The target is a deazaflavin-dependent oxidoreductase of the nitroreductase family, from Nitrososphaerota.

Target sequence: MGWKTGKRHQIEIWFVKYDDKYYVMSEHGERSHWVQNIAHDPNVSFRVSDKRFEGTARIVKQRDEPRLAKEVAKLMNAKYRWDDGLIVELKPAT

Starting minibinder sequence: SSFALTLEVNAPNGSPRASASALFEELKGKSPDEALDEINRMRRERRQQPPEDPDADAGEQAAFAAVLEELAQ

Every structure and effect reported here is a computed prediction, not a measurement.

## Trial 1: N13→Y + P54→Q

Predicted binding is examined for N13→Y + P54→Q, and the result is near parity with the starting design, which remains the parent. In the binder's loops, Y13 replaces a residue with no steady contact, resting on target H33 and making a backbone hydrogen bond to target H9. Q54 keeps proline's contacts with target R31 and S32 but loses H33, so the changes may offset each other.

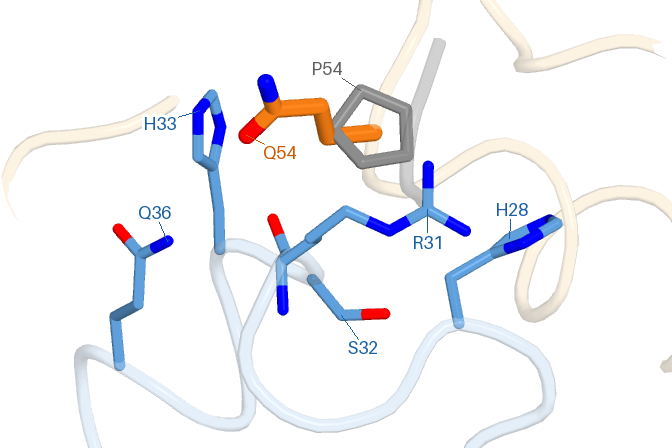
Binder P54→Q near target R31, S32 and H33, with the old side chain gray, the new one orange and target residues blue. Dashes in these pictures mark polar contacts in a single prediction; some don't hold up in repeat predictions, and the text doesn't count them.

## Trial 2: E8→G + P51→A

Status of E8→G + P51→A: predicted affinity diminished versus the parent, which is kept. In the parent, binder E8 pairs its backbone with target S45, and binder P51 lies against target H28. The variant has no reliable modelled placement. Glycine may loosen the binder's strand and alanine its loop, but neither effect is isolated.

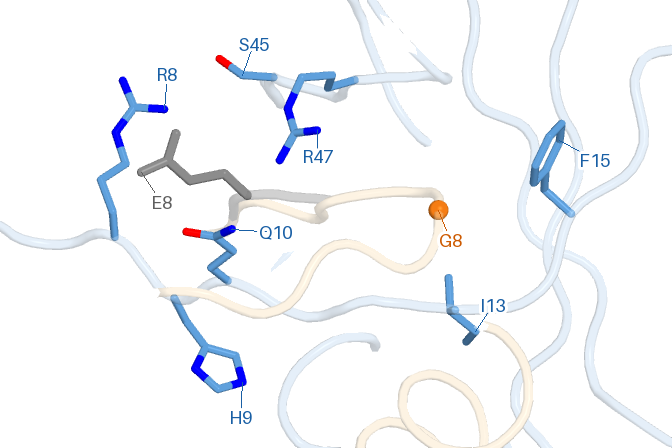
Binder E8→G near target R8, Q10 and S45, with the variant laid onto the parent's pose.

## Trial 3: A4→Q + R43→M

A4→Q + R43→M in the binder produces looser predicted binding than the parent and is dropped. Binder A4 only grazes target I13 and F15, whereas binder R43, on helix 2, lies against target W14 and W82 and forms a salt bridge with E27. Methionine cannot make that bridge, a plausible cost, though the variant's position is too uncertain to show it.

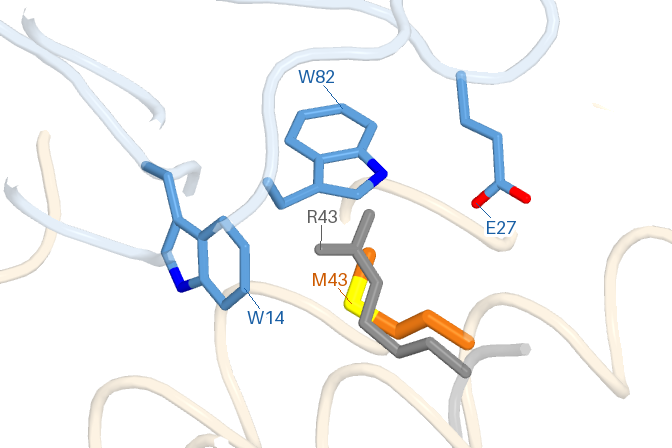
Binder R43→M near target W14, E27 and W82.

## Trial 4: R43→E + A62→L

For R43→E + A62→L, the result is a loss in predicted binding, so the parent stands. Again the variant cannot be placed reliably. Glutamate at binder position 43 may repel target E27, and leucine on helix 3 may crowd target E12, which the small A62 touches. Both trials that remove the arginine lose ground, although each carries a second change.

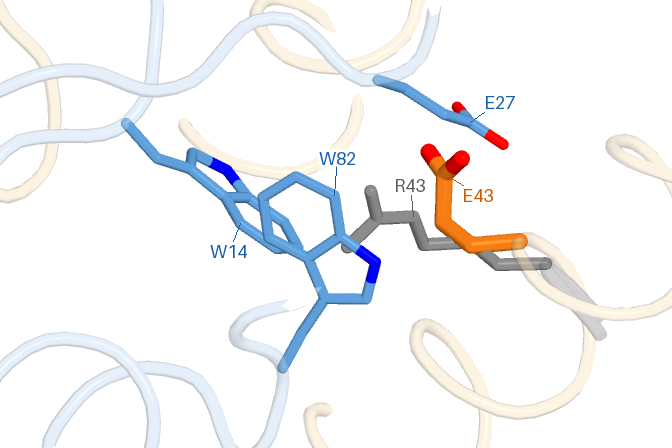
Binder R43→E near target W14, E27 and W82.

## Trial 5: D57→Y

Status of D57→Y: predicted affinity about level with the parent, which is kept. Binder D57, on helix 3, touches target E27 and H28 and hydrogen-bonds to the E27 backbone, bringing two negative charges together. Tyrosine merely brushes H28. Relief of that repulsion may balance the lost contacts.

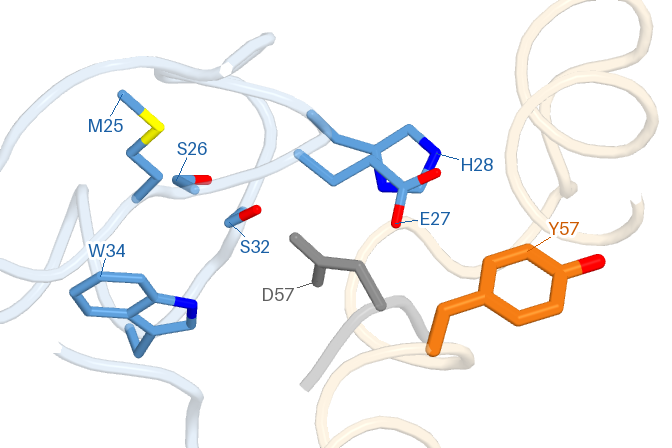
Binder D57→Y near target S26, E27 and H28.

## Trial 6: N13→S

N13→S in the binder produces roughly equivalent predicted binding and is not carried forward. Asparagine has no steady partner here, and serine only grazes target H9. Together with trial 1, this suggests a tolerant loop position.

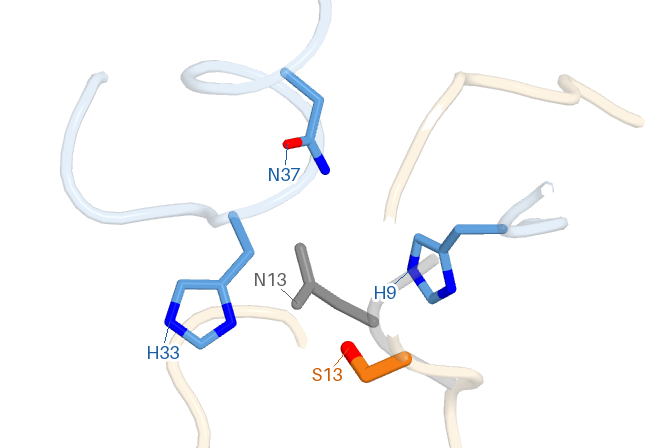
Binder N13→S near target H9, H33 and N37.

## Trial 7: V9→Q + D55→E

Modelled binding for V9→Q + D55→E comes out about even with the parent, which stays. On the binder's strand, Q9 keeps the backbone pairing with target H9, loses valine's contact with I38, and hydrogen-bonds to N37 and the W34 backbone. Binder E55 keeps its hold on target H33 and adds bonds to H9 and the W34 backbone. The extra hydrogen bonds may only repay the cost of taking polar groups out of water.

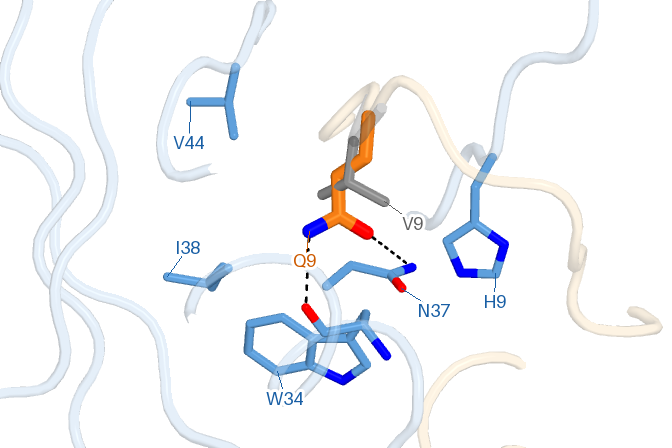
Binder V9→Q near target H9, W34, N37 and I38.

## Trial 8: A58→E + Q61→M

Status of A58→E + Q61→M: predicted affinity roughly retained, with no change of parent. On binder helix 3, position 58 trades contact with target I11 for packing and a hydrogen bond with W34. Binder Q61 touches target I13 and hydrogen-bonds with W14, whereas methionine only skims W14 and E27. One site's gain may cancel the other's loss.

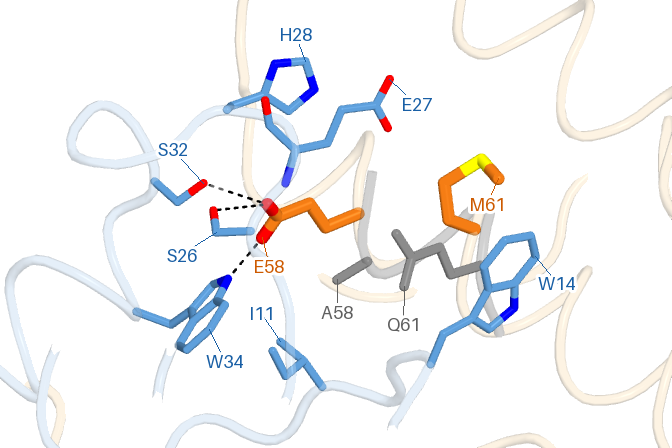
Binder A58→E + Q61→M near target I11, W14, E27 and W34.

## Trial 9: A11→G

A11→G, compared with the parent, produces tighter predicted binding and is carried forward. This binder residue, just past the strand, pairs its backbone with target K7 before and after, while binder N40 loses its packing against target W82. The contacts do not explain the gain. Glycine may let the backbone turn with less strain.

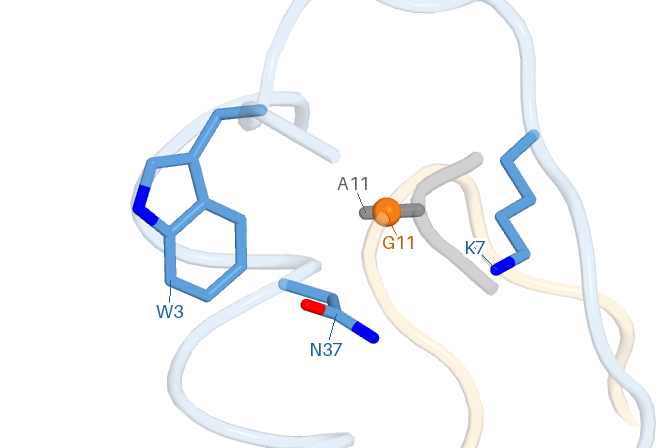
Binder A11→G near target W3, K7 and N37.

## Trial 10: S1→N + F64→E

Predicted binding is examined for S1→N + F64→E, and the result is a gain, making this the parent. The binder's previously free first residue now brushes target F15 and S49. On helix 3, E64 lies against target W14 as phenylalanine does, so that contact needs no aromatic ring. Elsewhere, binder T6 gains a hydrogen bond to target R47. Neither change can be credited alone.

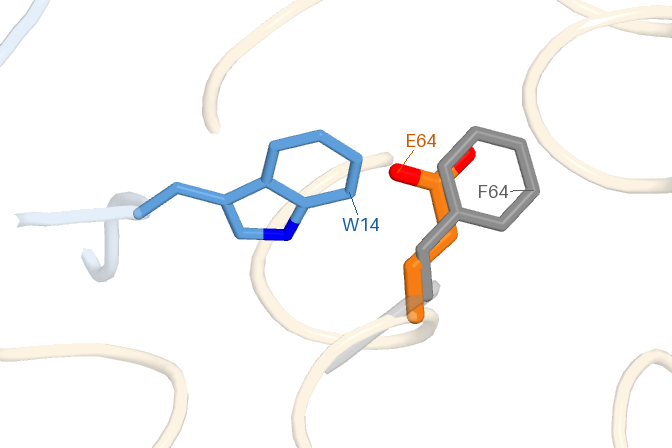
Binder F64→E beside target W14.

## Trial 11: E8→R + R47→K

Status of E8→R + R47→K: predicted affinity sharply diminished, and the parent is kept. In this parent, binder E8 forms a salt bridge with target R8 and a side-chain hydrogen bond to S45. Arginine keeps the backbone pairing but loses both, placing like charges near each other. On helix 2, binder R47 bridges target E27 and D84, while lysine reaches only D84. Lost charge pairing at either or both sites probably contributes.

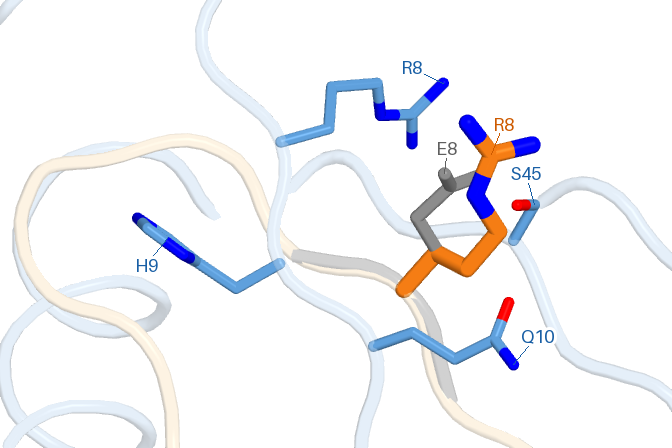
Binder E8→R near target R8, Q10 and S45.

## Trial 12: N1→L + L36→Y

N1→L + L36→Y produces much looser predicted binding than the parent and is dropped. Binder L1 loses asparagine's faint contacts, while Y36 on helix 2 sits against target Y80 and R81 as leucine does. Hydrogen bonds disappear from binder E8 to target S45 and from binder D33 to target R81. The larger ring might shift the helix, but the contacts do not clearly explain so large a loss.

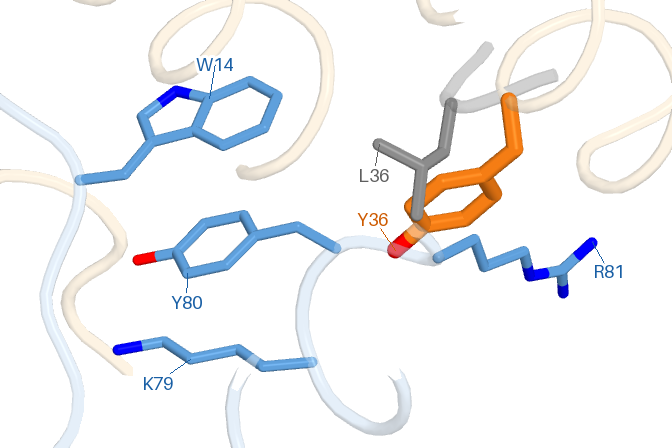
Binder L36→Y near target W14, Y80 and R81.

## Trial 13: S15→P + D55→I

For S15→P + D55→I, the result is a gain in modelled binding, and both changes enter the parent. Binder position 15 grazes target H9 either way. Binder I55 replaces aspartate's side-chain contacts with target H33 by a bond between backbones, and neighboring P54 loses its bond to target S32. Proline may stiffen its loop usefully, though the contacts leave the cause open.

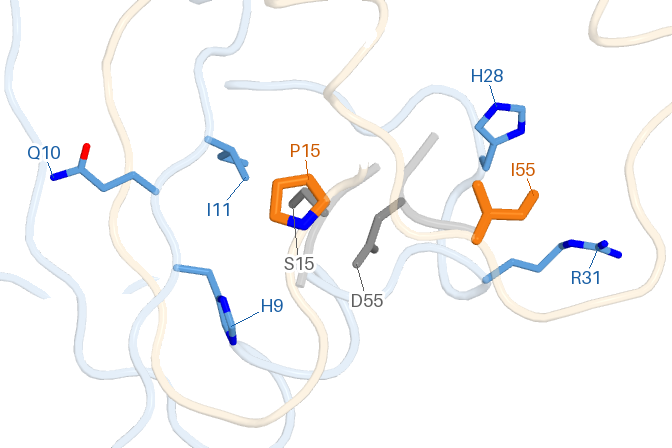
Binder S15→P + D55→I near target H9, I11, H28 and R31, with the old binder laid onto the new pose.

## Trial 14: V9→Y + I55→D

Status of V9→Y + I55→D: predicted affinity diminished, so the parent stands. Binder D55 restores side-chain contact with target H33. Binder Y9 keeps valine's contacts with target N37 and I38 and spreads onto H9, I11 and W34. However, binder N10 loses contacts with target D41 and N43, and binder P12 its bond to target N37, suggesting that the ring displaces its neighbors.

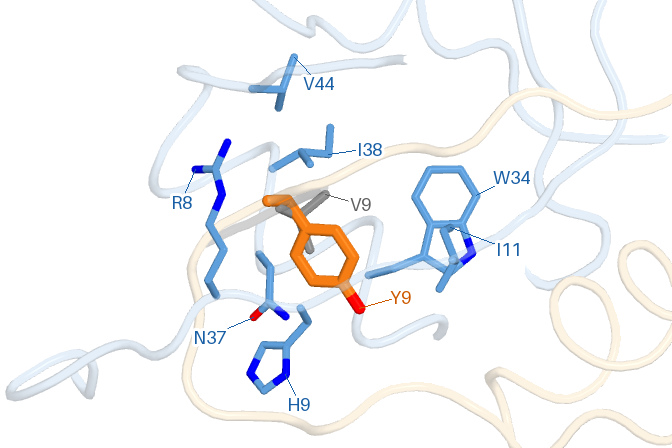
Binder V9→Y near target H9, I11, W34, N37 and I38.

## Trial 15: A18→V + I55→D

A18→V + I55→D produces tighter predicted binding, and the variant becomes the parent. Binder loop position 18 has no steady target contact before or after. Binder D55 exchanges isoleucine's backbone-only bond for packing and side-chain hydrogen bonds with target H33, and binder P54 regains its bond to target S32. Because position 55 changes in both directions within improved pairs, its own contribution is unresolved.

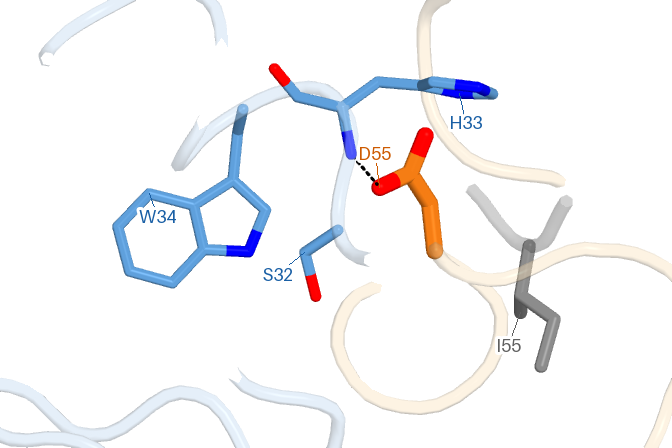
Binder I55→D near target S32, H33 and W34, with the old binder laid onto the new pose.

## Trial 16: P32→I + D37→G

Predicted binding is examined for P32→I + D37→G, and the result is a gain, so both are kept. On binder helix 2, position 32 makes no steady target contact either way, and G37 gives up a salt bridge with target R81. Binder P12 newly touches target K7. This hardly explains the improvement, which may come from how the helix settles.

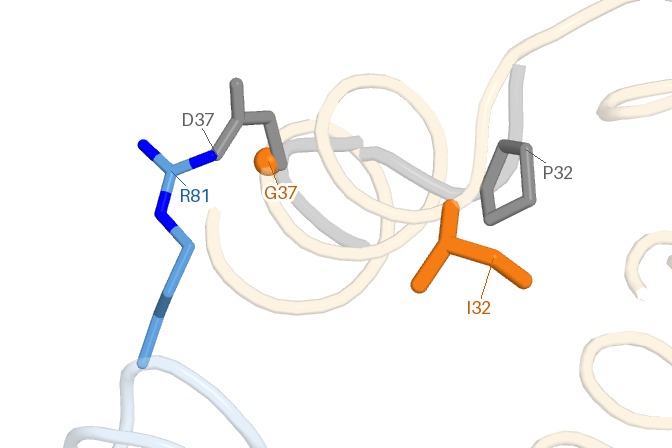
Binder P32→I + D37→G, with target R81.

## Trial 17: S2→P + V9→Y

Status of S2→P + V9→Y: predicted affinity greatly diminished, and the parent stays. Binder P2 preserves serine's backbone bond to target K79. Binder Y9 again adds contacts with target I11 and W34, while packing is lost between binder A4, L5 and E8 and target I13, V24 and R8, respectively. Tyrosine may be too bulky for the strand to seat well, though it is never tested alone.

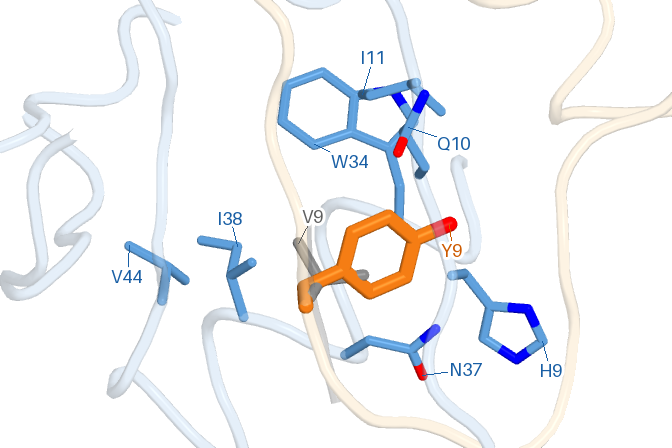
Binder V9→Y among target H9, I11, W34, N37 and I38.

## The best design and what the target wants

The best design comes from trial 16: NSFALTLEVNGPNGPPRVSASALFEELKGKSIDEALGEINRMRRERRQQPPEDPDADAGEQAAEAAVLEELAQ

It carries S1→N + A11→G + S15→P + A18→V + P32→I + D37→G + F64→E. Its predicted binding is far better than that of the start, and its interface is modelled with confidence.

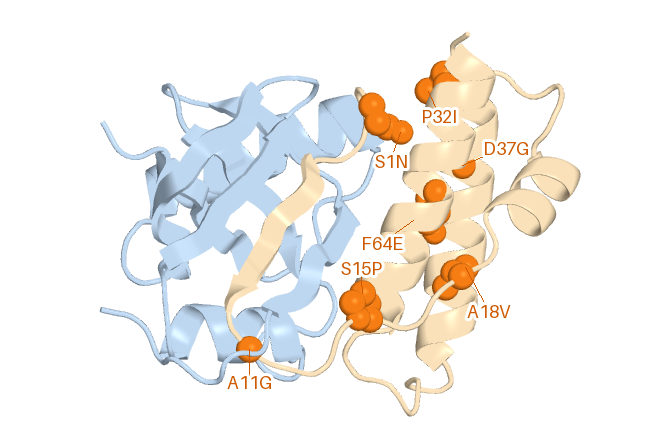
The final complex, with the target pale blue, the binder pale orange and side chains that differ from the start as orange spheres.

The predictions favor a binder strand whose backbone pairs with the target on both sides: binder L5, L7 and V9 with target I13, I11 and H9, and binder T6 and E8 with target R47 and S45. Aliphatic side chains at binder positions 5, 7 and 9 meet nonpolar target residues including F15, W34, I38 and L90, although glutamine appears tolerated at 9. An acid at binder position 8 complements target R8 and R52, and binder N10 hydrogen-bonds to target D41. Glycine at binder position 11 is the only gain traced to a single change.

On helix 2, the favored designs keep leucine at 36 against target Y80 and R81, and arginines at 43 and 47 facing the acidic patch of target E27 and D84. Binder I39, R43, Q61 and E64 surround target W14. Binder positions 13, 55 and 57 accept varied side chains.

With the caution that they come from paired changes, the predictions disfavor glycine or arginine at binder position 8, replacing either of those helix arginines, and tyrosine at 9 or 36. Added contacts alone do not reliably improve predicted binding, and several gains accompany changes that scarcely meet the target.